# A nanobody against the helices and tail of a YbaB/EbfC protein

The surface this nanobody covers is built from two helical stretches, a short loop that lies between them in the sequence, and a C-terminal tail. It mixes methionines, leucines and alanines with glutamines and lysines. It belongs to a nucleoid-associated protein of the YbaB/EbfC family from an unclassified Candidatus Omnitrophota bacterium.

Target sequence: MEEQMFDQMKQLMEMKKKADQIKRELDSSSIEVNEVNGIKMTITGAQDFKSIEIAEGLLNAGNRQRFEKDLLRSVNAAIKKSQNLAASKMKAVMPNLPGM

Starting nanobody, numbered sequentially along the chain rather than by an antibody scheme: QVQLVESGGGLVQAGGSLRLSCAASERLISAVLRGWFRQAPGKEREFVAAISLLWDDTDYADSVKGRFTISRDNNKNTISLQMNSLKPEDTAVYYCAAGFFIFLTRNEELYDHWGQGTQVTVSS

Backbone model:
Amino acid sequence: MEEQMFDQMKQLMEMKKKADQIKRELDSSSIEVNEVNGIKMTITGAQDFKSIEIAEGLLNAGNRQRFEKDLLRSVNAAIKKSQNLAASKMKAVMPNLPGM
Amino acid sequence: QVQLVESGGGLVQAGGSLRLSCAASERLISAVLRGWFRQAPGKEREFVAAISLLWDDTDYADSVKGRFTISRDNNKNTISLQMNSLKPEDTAVYYCAAGFFIFLTRNEELYDHWGQGTQVTVSS
């Protein structure tokens, strides 16, 4: 009982140390996303958007519905790329942790 | 081999409450992303709630926010879902899930392990 709880706490502490390191690396990373022509997004591996650049020609009333669709597609693509980068970093660090 | 086990499902009247539990094996201690998903008959499985064991931050689907609470028991590697003000549309099989991803996510693909589910039925 006490020995099992101590082992679990030690494992969690190791996980937190590695997670903090991974989070710092991901916070400093940058992914450019160009899923749709005219919409450029920059997102970190920690899912922080840093910039969104939209071509002037997409900003008009006649383009609203198409722009909203393309924007949604671009945001979802950026999030997926960020999640994939983070997952890849974690797999590189996590193979030696309990529960593999 | 079963690594996640849900319990606490059942039949309840609308407006009532239920508390679901999910016990995780010790092998999953490093799977710090924990979540609940649900699937009603004939529908796609949908996100309900998630918690990170690293920072205890939580996320909820809009449909359950304010009514459901996800929490953990540090000493038992157990996650709970307190479901209040239940509605007939909450009727579903509820699945516990665990993942190695360190951030909260609604993306099922980032949850590596899944329980077999527990039925929740809310009658009018």

The structures and binding effects described here are all computed estimates that still need experimental confirmation.

At the start, CDR1 lies by the target's Gln8, Gln11 and Pro98, while CDR2 rests further along the first helix, at Lys16 and Lys23. CDR3 spans that helix, the loop around Ala46 and the later helix from Gln83 to Met90. Each variant is made from the best design so far, which I call the template, and is compared with it.

## CDR3 and CDR2 on the helices

One would expect the Phe101→Asn variant to bind more weakly than the template. In CDR3, Phe101 lies against the target's Gln83, Ala86, Ala87 and Met90, whereas asparagine only grazes Gln83 and the alanines. The binder's Phe100, Ile102 and Asn107 lose contacts too, suggesting that the ring both covers a nonpolar patch and steadies the loop.

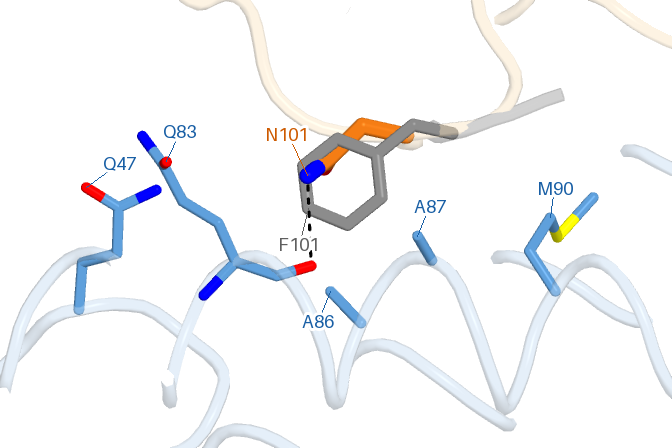
Phe101→Asn, with the old side chain in gray, the new one in orange, and target residues including Gln83, Ala86, Ala87 and Met90 in blue. Dashes in these pictures mark polar contacts in a single prediction; the discussion ignores those that don't recur across predictions.

All told, the Leu54→Asp variant is predicted to bind far more weakly. Leu54 in CDR2 rests against the target's Lys16, and with aspartate the complex cannot be modelled reliably. An acid beside a lysine looks attractive, but the leucine probably uses the lysine's hydrocarbon stem, where burying a charge would be costly.

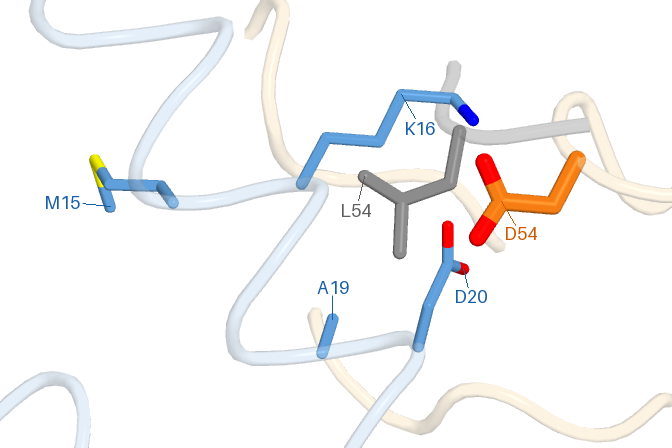
Leu54→Asp beside the target's Met15, Lys16, Ala19 and Asp20.

## The CDR1 edge and the alanine patch

Relative to the template, Leu28→Ile is expected to bind worse. Leu28 in CDR1 just brushes the target's Gly99, and isoleucine makes no lasting contact. The binder's Arg27 gains packing and a hydrogen bond with target Gln8, but its Glu26 loses the bond to Gln4 and its Phe100 leaves Gly99. Branching next to the backbone may shift the loop, making the effect indirect.

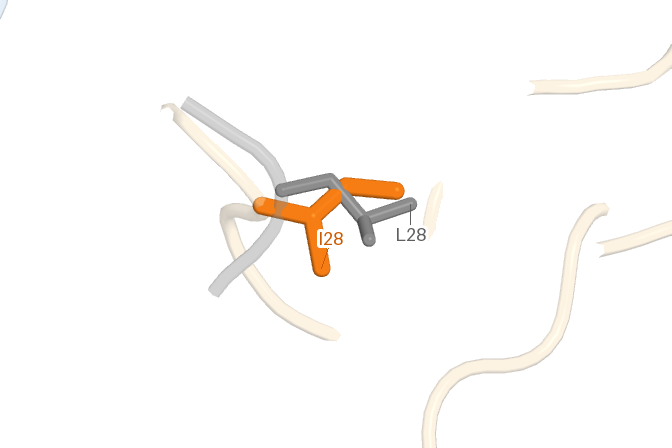
Leu28→Ile, with no target residue near enough to be drawn.

The Ser30→Ala variant roughly keeps its predicted affinity. In CDR1, Ser30 hydrogen-bonds to the backbone of the target's Pro98; alanine gives this up and touches Met15 and Leu97 instead. The nonpolar contact seems to offset the lost bond, and the starting design remains the template.

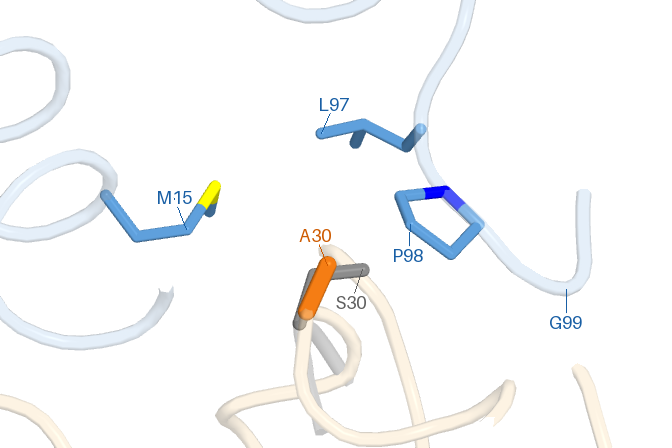
Ser30→Ala with the target's Met15, Leu97, Pro98 and Gly99.

For the modelled complex, Phe101→Arg is a strongly affinity-reducing change. The ring's packing around the target's Ala86 and Ala87 gives way to a binder with no dependable placement. Alanine side chains cannot compensate a buried charge, which may explain the size of the loss.

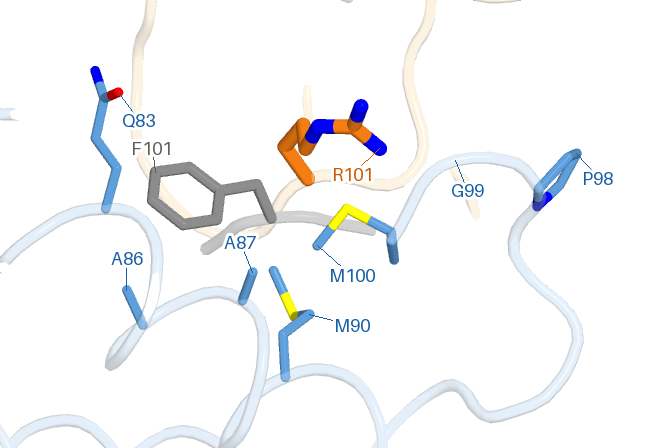
Phe101→Arg with the target's Gln83, Ala86, Ala87, Met90 and Pro98 to Met100.

The binder with Phe101→Lys should, by prediction, bind far less avidly than the template. Here too, no convincing arrangement replaces the ring's fit against the later helix. Lysine and arginine have differently shaped tips, so their shared charge and flexibility are the likelier problem.

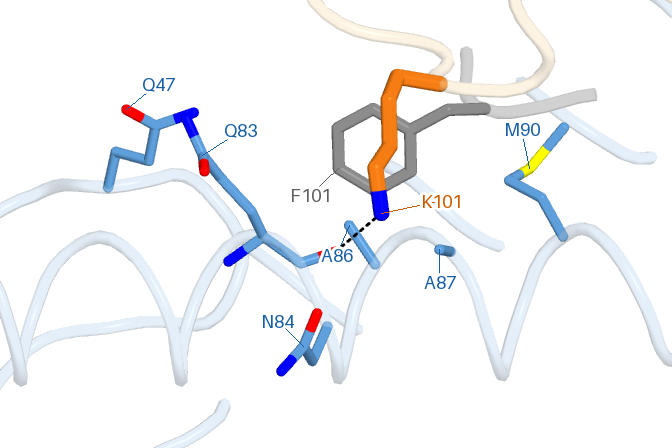
Phe101→Lys near target residues including Gln83, Asn84, Ala86, Ala87 and Met90.

One would expect the Ser30→Tyr variant to bind more tightly than the template. In place of serine's bond to the Pro98 backbone, tyrosine nestles against the target's Gln11, Met15, Leu97 and Pro98. The ring bridges the first helix and the tail more extensively than alanine does, a plausible source of the gain. Elsewhere, binder Glu109 forms a salt bridge with target Lys80, and binder His113 hydrogen-bonds to the backbone of target Gly99. This variant becomes the template.

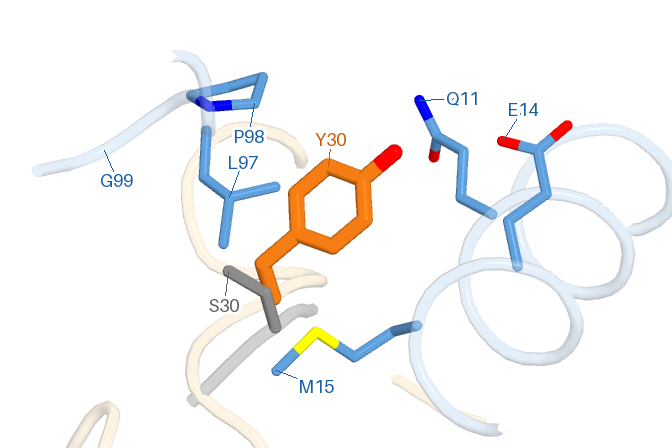
Ser30→Tyr among the target's Gln11, Glu14, Met15, Leu97, Pro98 and Gly99.

## CDR3 across the helices and tail

All told, the Ile102→Phe variant is computed to bind more weakly than the Tyr30 template. Ile102 in CDR3 sits among the target's Ala19, Ile22 and Met90. Phenylalanine keeps these and adds Met15, while the binder's Phe101 and Phe103 gain contact with Met90 and its Phe100 loses Gly99. The contacts alone do not explain the loss; the larger ring may crowd the space between the helices.

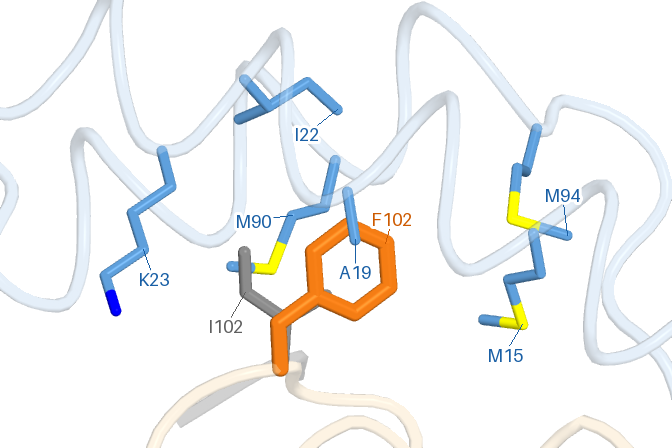
Ile102→Phe with target residues including Met15, Ala19, Ile22 and Met90.

Relative to this template, Phe101→Asn, now alongside Tyr30, is predicted to bind far worse. Here the ring covers the target's Gln83, Ala86 and Ala87, whereas asparagine touches Ala87 and hydrogen-bonds to the Gln83 backbone. The binder's Tyr30 shifts from target Pro98 to Met94, its Phe100 shifts from Gly99 to Lys91, and its Ile102 loses Ala19. A new hydrogen bond seems a poor substitute for the ring's broad face.

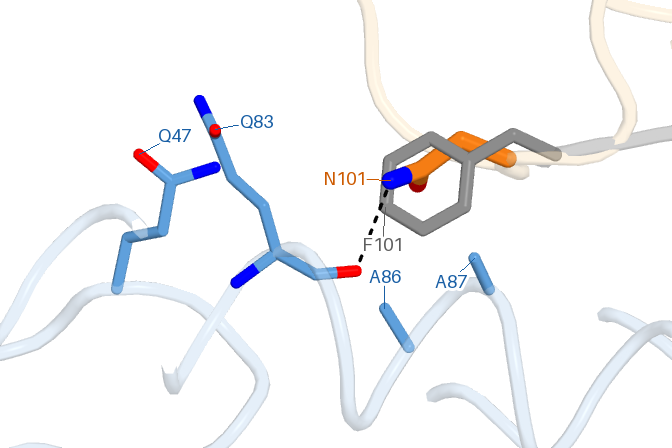
Phe101→Asn beside the target's Gln47, Gln83, Ala86 and Ala87.

The Thr105→Met variant loses much of its predicted affinity. Thr105 in CDR3 hydrogen-bonds to the target's Gln83, and with methionine the binder's position becomes uncertain. Methionine lacks the hydroxyl and is considerably longer, so it may not fit where a short polar side chain does.

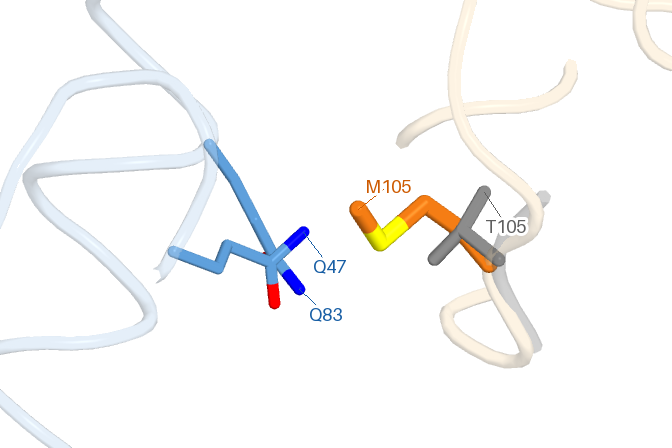
Thr105→Met beside the target's Gln47 and Gln83.

In the modelled complex, Phe101→Leu is an affinity-reducing change. Leucine meets the same target residues as the ring: Gln83, Ala86 and Ala87. However, the binder's Asn107 loses its bond to Gln83, its Phe100 leaves Gly99, and its Tyr30 trades Pro98 for Met94. The penalty is milder than asparagine's on this template, which suggests that nonpolar character supplies part of what is needed and the ring's size and flatness the rest.

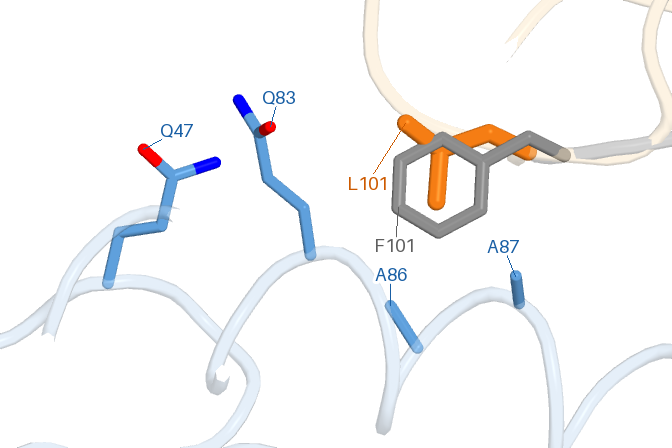
Phe101→Leu with the target's Gln47, Gln83, Ala86 and Ala87.

The binder with Phe100→Tyr is expected to bind less avidly than the template. This CDR3 ring lies against Gly99 and Met100 at the very end of the target, and tyrosine retains only Met100. The added hydroxyl may displace the ring to stay solvated, though so small a difference in contacts is thin evidence.

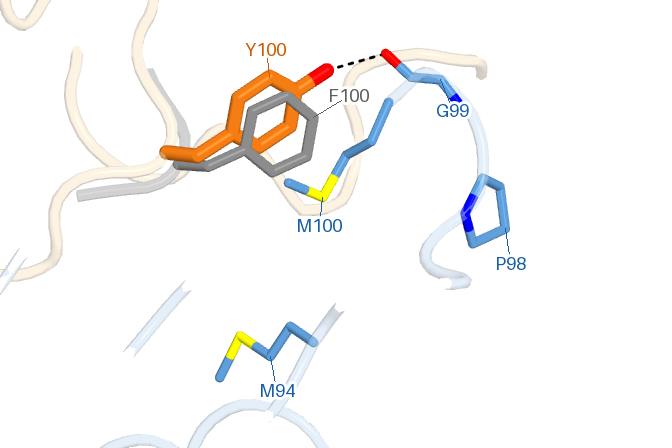
Phe100→Tyr near the target's Met94, Pro98, Gly99 and Met100.

## The first helix and the neighbouring loop

One would expect the Val32→Ile variant to bind about as tightly as the template. Val32 in CDR1 touches the target's Met15, while isoleucine touches Met90 instead. The binder's Leu54 and Ile102 pick up target Leu12 and Lys23, respectively, but its Tyr30 loses Pro98, its Phe100 loses Gly99, and its Thr105 loses the bond to Gln83. These shifts appear to cancel, hinting that the Thr105→Met penalty involves more than a missing hydrogen bond. Valine stays.

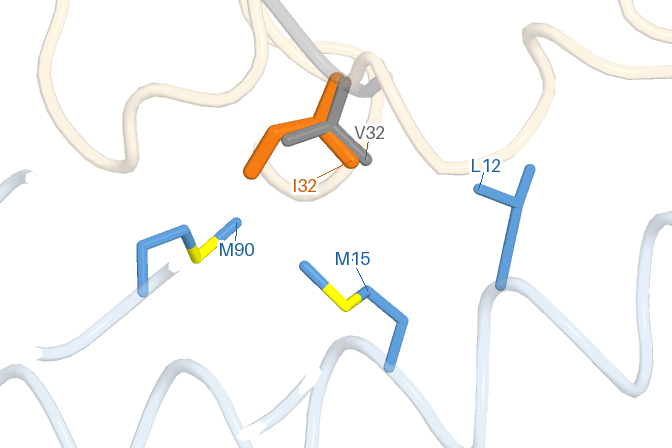
Val32→Ile with the target's Leu12, Met15 and Met90.

All told, the Phe103→Leu variant is predicted to bind more strongly. In CDR3, Phe103 contacts the target's Lys23, Leu26, Ala46 and Ala86, and leucine keeps only Lys23 and Ala46, so local contacts do not explain the gain. Elsewhere, the binder's Phe101 regains target Met90, and its Tyr30 adds a hydrogen bond to Gln11 and contact with Leu12 while leaving Leu97. The binder's Glu26 loses its bond to Gln4, and its Leu54 loses Met15. The smaller side chain may let the whole nanobody settle more comfortably. Leu103 joins Tyr30 in the template.

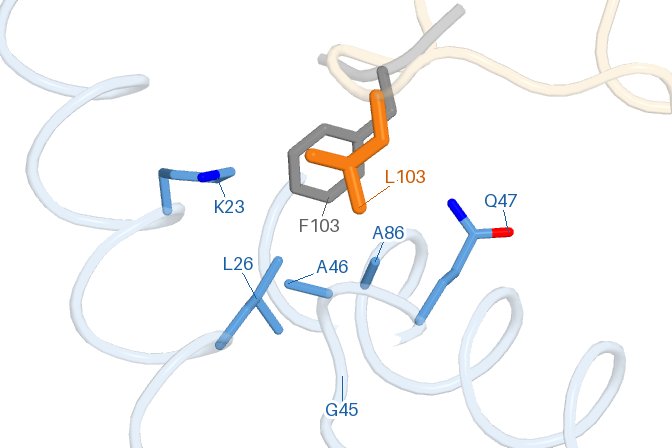
Phe103→Leu among the target's Lys23, Leu26, Gly45, Ala46, Gln47 and Ala86.

Relative to the new template, Leu103→Met is computed to bind far worse. Methionine keeps the target's Ala46 but loses Lys23, and the binder's Phe101 slips off Met90. Since phenylalanine, leucine and methionine are all hydrophobic, shape probably decides here, with a flexible, unbranched chain bracing the site least well.

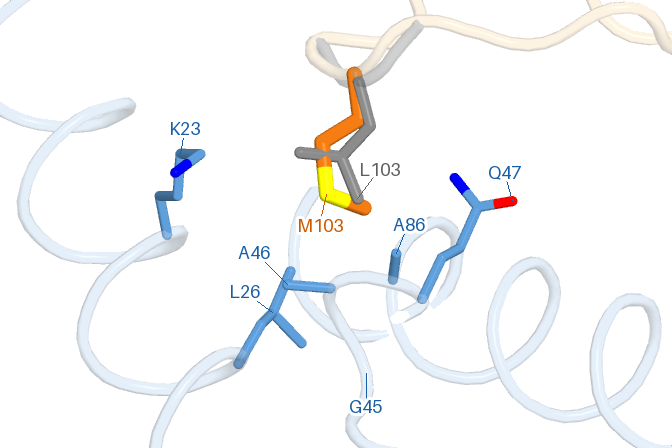
Leu103→Met with target residues including Lys23, Leu26, Ala46 and Ala86.

The Trp55→Asn variant suffers a large loss of predicted affinity. Trp55 in CDR2 lies over the target's Ala19 and Lys23 and hydrogen-bonds to Asp20; with asparagine, no trustworthy bound structure emerges. Asparagine can also donate a hydrogen bond, but presumably lacks the reach and broad surface that let the indole do both jobs.

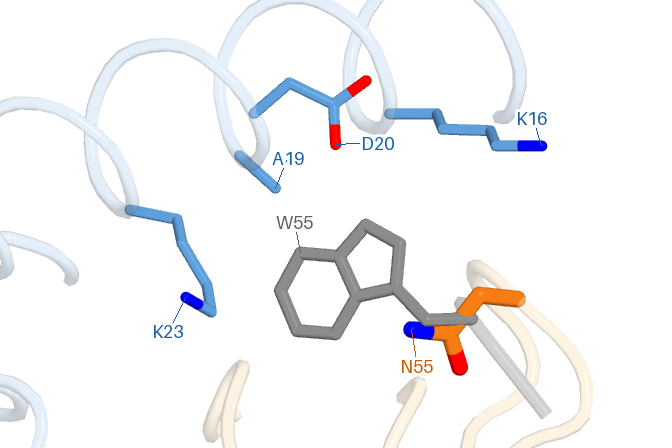
Trp55→Asn beside the target's Lys16, Ala19, Asp20 and Lys23.

## The interface as a whole

The best design carries Ser30→Tyr + Phe103→Leu. It is predicted to bind far better than the starting nanobody, and its interface is modelled with confidence.

Final sequence: QVQLVESGGGLVQAGGSLRLSCAASERLIYAVLRGWFRQAPGKEREFVAAISLLWDDTDYADSVKGRFTISRDNNKNTISLQMNSLKPEDTAVYYCAAGFFILLTRNEELYDHWGQGTQVTVSS

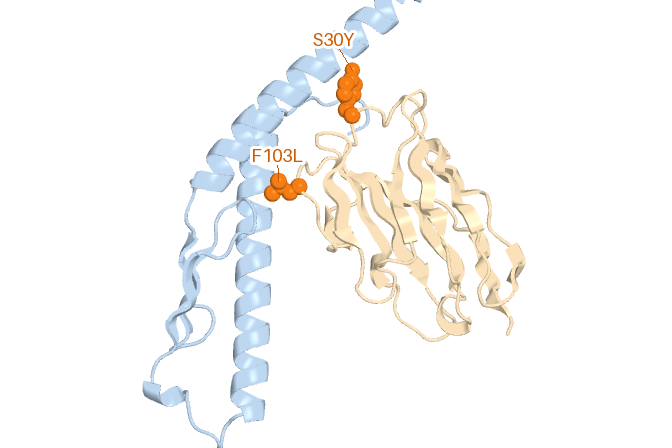
The final complex, with the target in pale blue, the binder in pale orange, and the changed side chains Tyr30 and Leu103 as orange spheres.

The predictions favor a largely nonpolar binding surface with well-placed rings. Along the target's first helix, they favor the binder's Tyr30 bridging to the tail, Leu54 against Lys16, and Trp55 covering Ala19 and Lys23 while bonding to Asp20. On the later helix, the alanine patch prefers phenylalanine at binder position 101 to leucine, asparagine or a positive charge. Target Gln83 takes hydrogen bonds from the binder's Thr105 and Asn107, and the tail prefers phenylalanine to tyrosine at binder position 100.

At binder positions 102 and 103, the predictions favor compact, branched side chains, isoleucine and leucine respectively, even though phenylalanine touches more of the target at either site. Position 32 accepts valine or isoleucine, while position 28 prefers leucine despite scarcely meeting the target. The predictions most strongly disfavor charged or small polar replacements at the nonpolar contacts of Leu54, Trp55 and Phe101, and a long, flexible methionine at 103 or 105.